# Reading a minibinder interface with RsmD

The starting design is a 63-residue minibinder that lies against a strand and a neighbouring helix of its target, the 16S rRNA (guanine(966)-N(2))-methyltransferase RsmD from Eggerthellales.

Target sequence: MRVIAGEYRGRPLKALKGDATRPTTDRVKEALMSKVFSTQGSLEDCCVLDAFAGTGALGIEALSRGASFVIFCDKSSEANMIISENLRAVKAESSRYQLLKMDSLSLSSSVIKKQIDLVFFDPPYAVSPREVMAIAKGYFEKGILKEDALLCYELAKTSKPELVQAINALEWAIVSSKDYGETSIALIRKDAQ

Starting design: PEKLTLEEALARALELAAGGYIVDVVLIPNEQGDRYSNVWISYIRAEDPDDEDAADSVVFPLR

The binder's third strand runs beside target S177 to Y180, while I28, N38 and W40 gather around V164 on the target helix. Salt bridges link E31 to target R130, D56 to target K178, and D51 and D53 to target R27.

Every structure and binding verdict here rests on computation rather than measurement. Each candidate is compared with the template, the best design so far, and residues belong to the binder unless marked as the target's.

## N38F and D51Y

Q: Is predicted binding enhanced by N38F with D51Y?

A: No, it is diminished. In the template, N38 hydrogen-bonds to target N168 and D51 pairs with target R27. The candidate cannot be placed reliably, so losing these polar partnerships is only a possible cause.

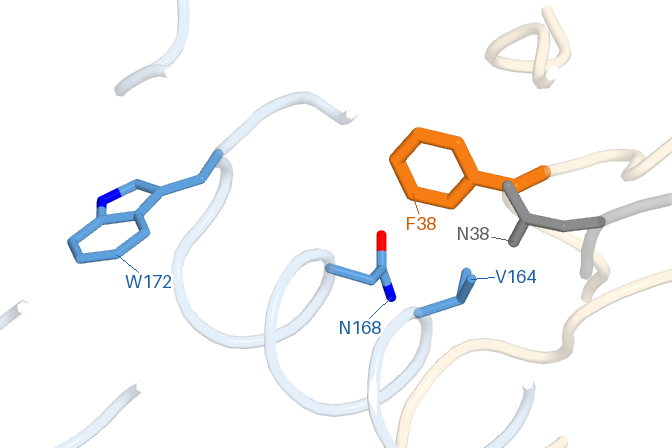
N38F beside target V164, N168 and W172, with the old side chain gray, the new one orange and target residues blue. Only one of the repeated predictions is pictured each time, with dashes for its possible hydrogen bonds; the text follows the consensus of the predictions, so the two can differ.

## E15A and V23T

Q: Do E15A and V23T raise predicted binding?

A: They do, greatly, and this becomes the template. Neither position holds a steady target contact, before or after. Elsewhere, D53 trades its salt bridge for a backbone hydrogen bond with target G181, and S42 loses its bond to target K160. The effect may be indirect; the contacts do not explain it.

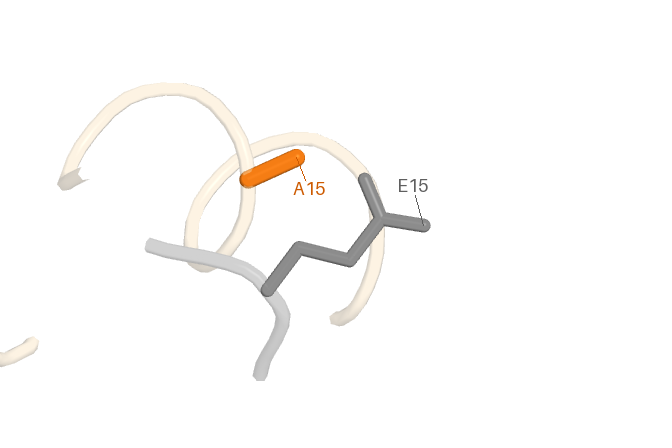
E15A, with the old binder overlaid on the new pose and no target residue near enough to draw.

## D53N, A55V, S57V and V58I

Q: Do D53N, A55V, S57V and V58I compromise modelled binding?

A: Yes, severely. The template's D53, A55 and S57 hydrogen-bond to target G181, D179 and S177 respectively, while V58 only grazes the target. No trustworthy pose emerges, so disrupted strand pairing remains a guess.

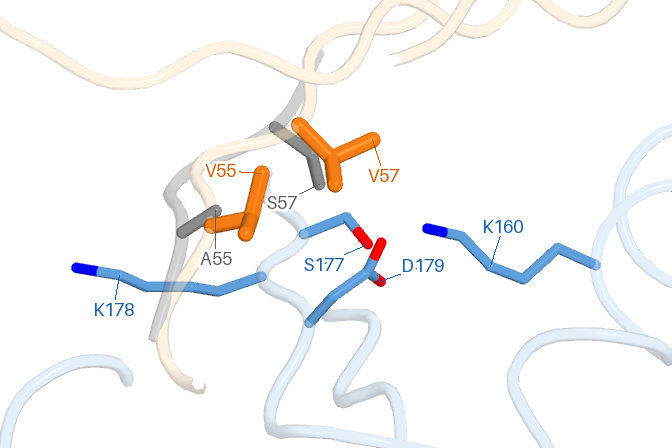
S57V and A55V with target K160, S177, K178 and D179.

## N38A and A55Q

Q: Is computed binding enhanced by N38A with A55Q?

A: No, it is sharply diminished. A38 cannot keep the hydrogen bond to target N168 and scarcely reaches target V164. Q55 retains the backbone bond to target D179, which casts suspicion on N38A, although neither change is isolated.

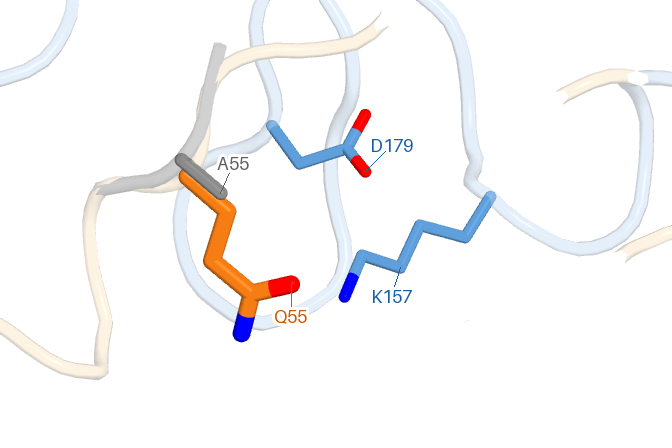
A55Q with target K157 and D179.

## A54R and D56I

Q: Do A54R and D56I raise predicted binding?

A: They don't; they lower it greatly. A54 rests on target Y180, whereas R54 brings its positive charge close to target R27. I56 gives up the salt bridges that D56 makes with target K35 and K178. Both changes plausibly clash with the preferences of this positive patch.

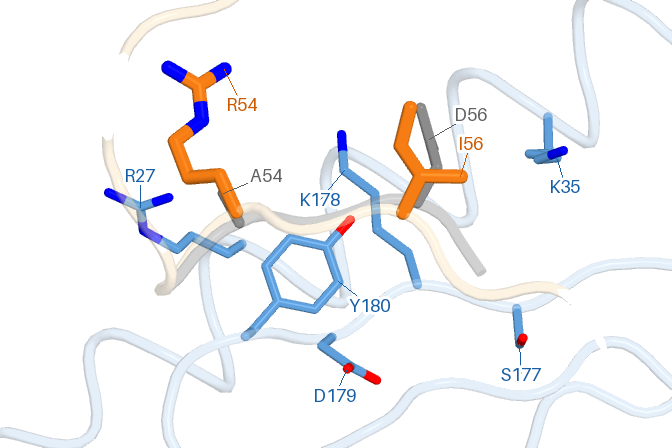
A54R and D56I with target R27, K35, K178 and Y180.

## E31H and A55G

Q: Do E31H and A55G compromise expected binding?

A: Yes, heavily. H31 loses the salt bridge to target R130, and G55 bonds to target K178 instead of pairing with target D179. The backbone bond of D53 and the D56 bridge to target K178 also disappear, suggesting that flexible glycine loosens the strand.

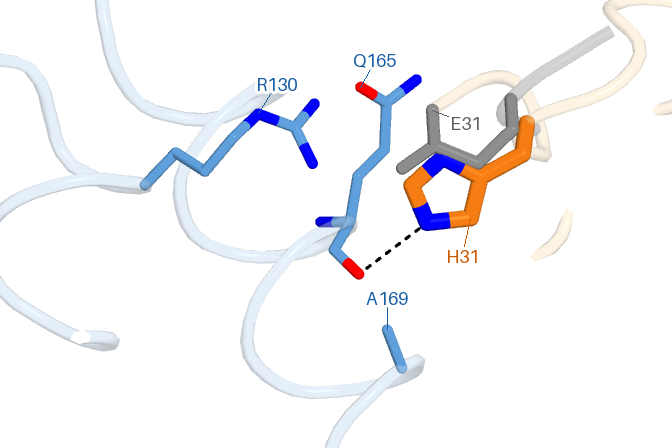
E31H with target R130, Q165 and A169.

## V58L and V59I

Q: Is modelled binding enhanced by V58L with V59I?

A: No, it is essentially unaltered, and the template stays. Position 58 still just brushes target S177, and position 59 still leans on target I174. Slightly larger hydrophobic side chains seem to do the same job.

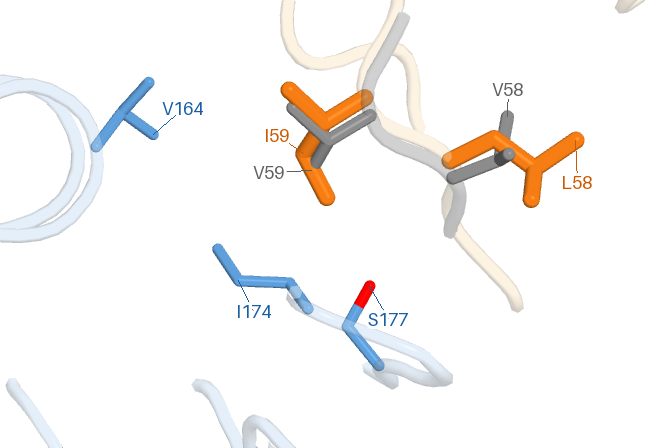
V59I and V58L with target V164, I174 and S177.

## Y21R, Q32N, E52D and A54V

Q: Do Y21R, Q32N, E52D and A54V raise predicted binding?

A: They do, and all four join the template. Only position 54 consistently touches the target, meeting its Y180 before and after. Valine suits strands and offers the ring more nonpolar surface, but the other changes may share the credit.

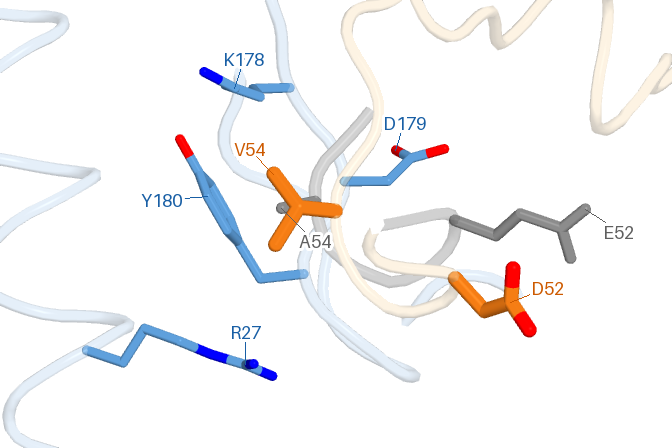
A54V and E52D with target R27, K178, D179 and Y180.

## V26A and S57A

Q: Do V26A and S57A compromise computed binding?

A: Yes, they do. A26 no longer reaches target P161. A57 keeps backbone pairing with target S177 but lacks the hydroxyl that gives serine further hydrogen bonds there. Either trimming could account for the decline.

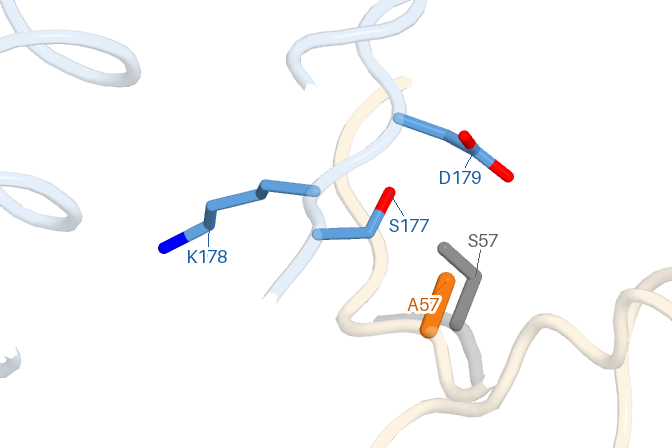
S57A with target S177, K178 and D179.

## Y36L and I44K

Q: Is predicted binding enhanced by Y36L with I44K?

A: Yes, it is enhanced, and both enter the template. Neither position engages the target steadily in either design. Elsewhere, V26 gains contact with target K160, and V54 and S57 with target K178, while D51 loses its bridge to target R27. The binder may be settling a little differently.

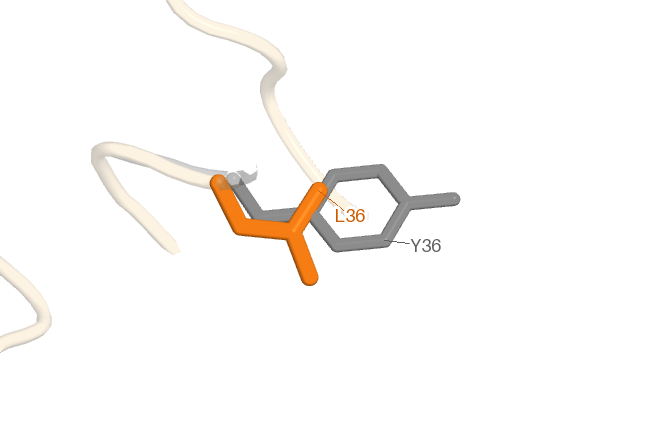
Y36L, with no target residue near enough to draw.

## S42R and V54M

Q: Do S42R and V54M raise modelled binding?

A: They don't; it falls steeply. R42 replaces a hydrogen bond to target D179 with a salt bridge, but approaches the like-charged target K157. M54 additionally reaches target R27 and A31, while V26 loses its hold on the target helix. Repulsion or extra bulk may outweigh the new contacts.

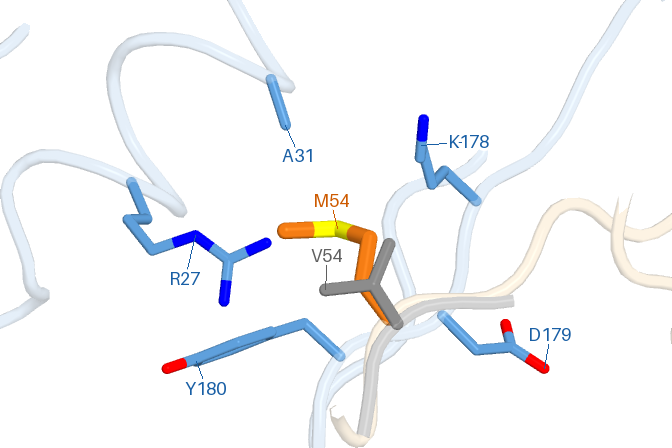
V54M with target R27, A31, K178, D179 and Y180.

## N38Y and D56W

Q: Do N38Y and D56W compromise expected binding?

A: Yes, they weaken it. Y38 preserves the contacts with target V164 and N168, hydrogen bond included. W56 lies against target K178 but cannot pair with its charge, making the lost salt bridge the likelier cause.

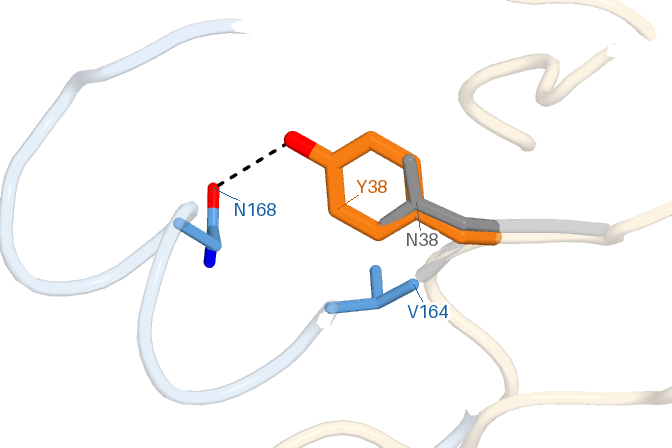
N38Y with target V164 and N168.

## N38T and D53F

Q: Is computed binding enhanced by N38T with D53F?

A: No, it is diminished. T38 keeps asparagine's partners, and F53 retains the backbone bond to target G181 while spreading onto target R27, V28 and Y180. S57 loses its bond to the target K178 backbone, but the contacts give no clear explanation.

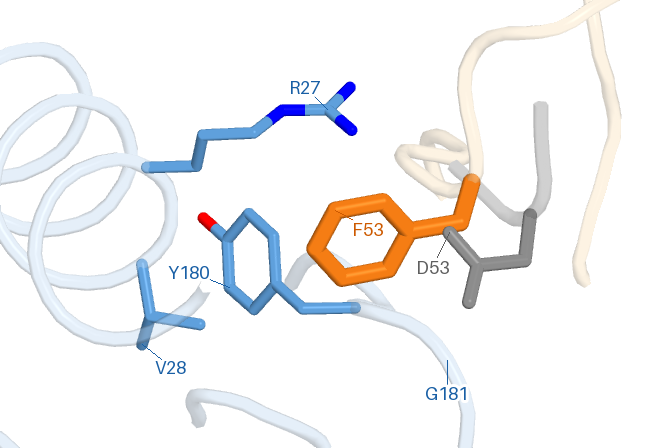
D53F with target R27, V28, Y180 and G181.

## S42P, V54N, A55S and D56R

Q: Do S42P, V54N, A55S and D56R raise predicted binding?

A: They don't; they lower it, and the pose shifts. P42 loses the hydrogen bond to target D179, although S55 keeps its backbone pairing there. N54 leaves target Y180 and hydrogen-bonds to target K178, while R56 puts positive charge near target K35 and K178. Repulsion and proline's poor fit in strands may both contribute.

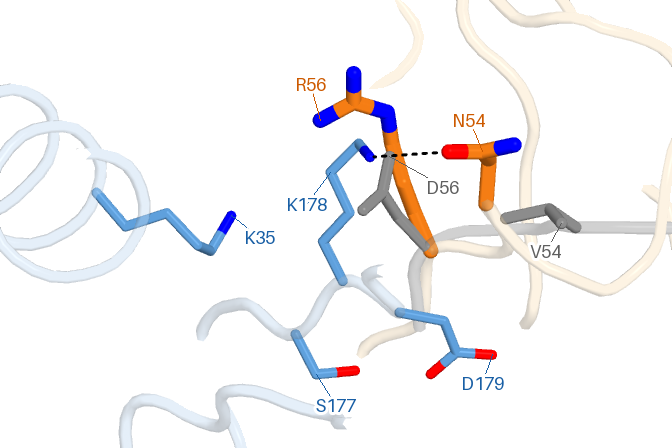
V54N and D56R with target K35, S177, K178 and D179, the old binder overlaid on the new pose.

## W40F and S57D

Q: Do W40F and S57D compromise modelled binding?

A: Yes, severely. W40 spans target K160, L163, V164, I174 and S177, whereas F40 reaches only target K160 and V164. D57 gains a salt bridge to target K160 but sits near the negative target D179. Reduced coverage and repulsion are both plausible costs.

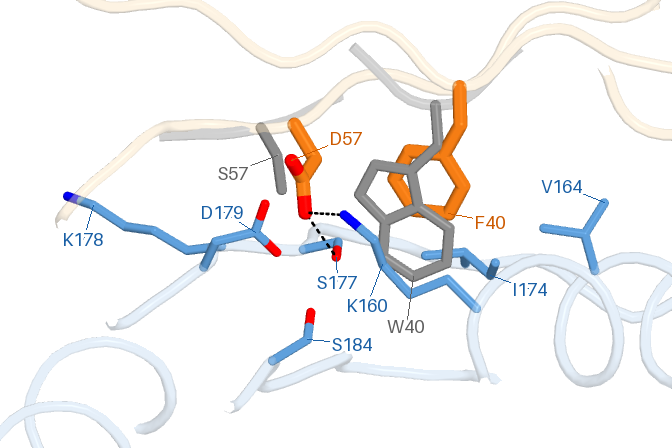
S57D and W40F with target K160, V164, I174, S177 and D179.

## The resulting design

The best design carries E15A, Y21R, V23T, Q32N, Y36L, I44K, E52D and A54V. It has a confidently modelled interface and is predicted to bind far better than the start.

Final sequence: PEKLTLEEALARALALAAGGRITDVVLIPNENGDRLSNVWISYKRAEDPDDDDVADSVVFPLR

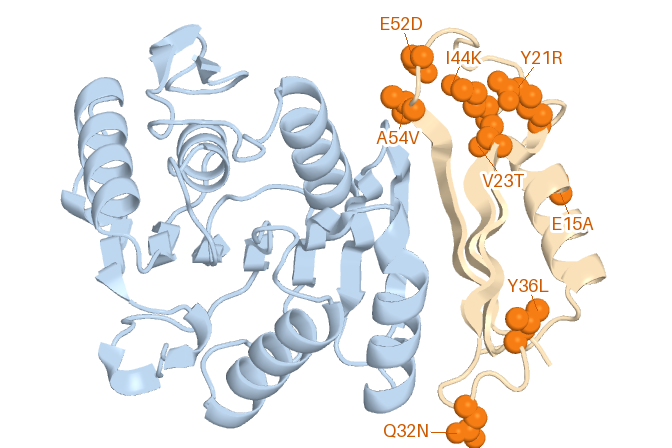
The final complex, with the target pale blue, the binder pale orange and side chains that differ from the start as orange spheres.

## What this target wants

Along the target's strand, the predictions favor backbone hydrogen bonds from D53 and A55, a compact nonpolar residue at 54 against target Y180, and serines at 42 and 57. Against the helix, they favor hydrophobic V26 and I28, the broad ring of W40, a backbone bond from P29 to target Q165, and N38 bonded to target N168. Acidic residues at 31 and 56 complement target R130 and K178.

The predictions disfavor candidates with arginine at 42, 54 or 56, glycine or proline in the contacting strands, or trimmed side chains at 26, 38, 40 or 57. Because changes come in groups, these preferences are inferences. Most retained changes lie outside the interface, so the predictions favor preserving its contacts while varying the surrounding scaffold.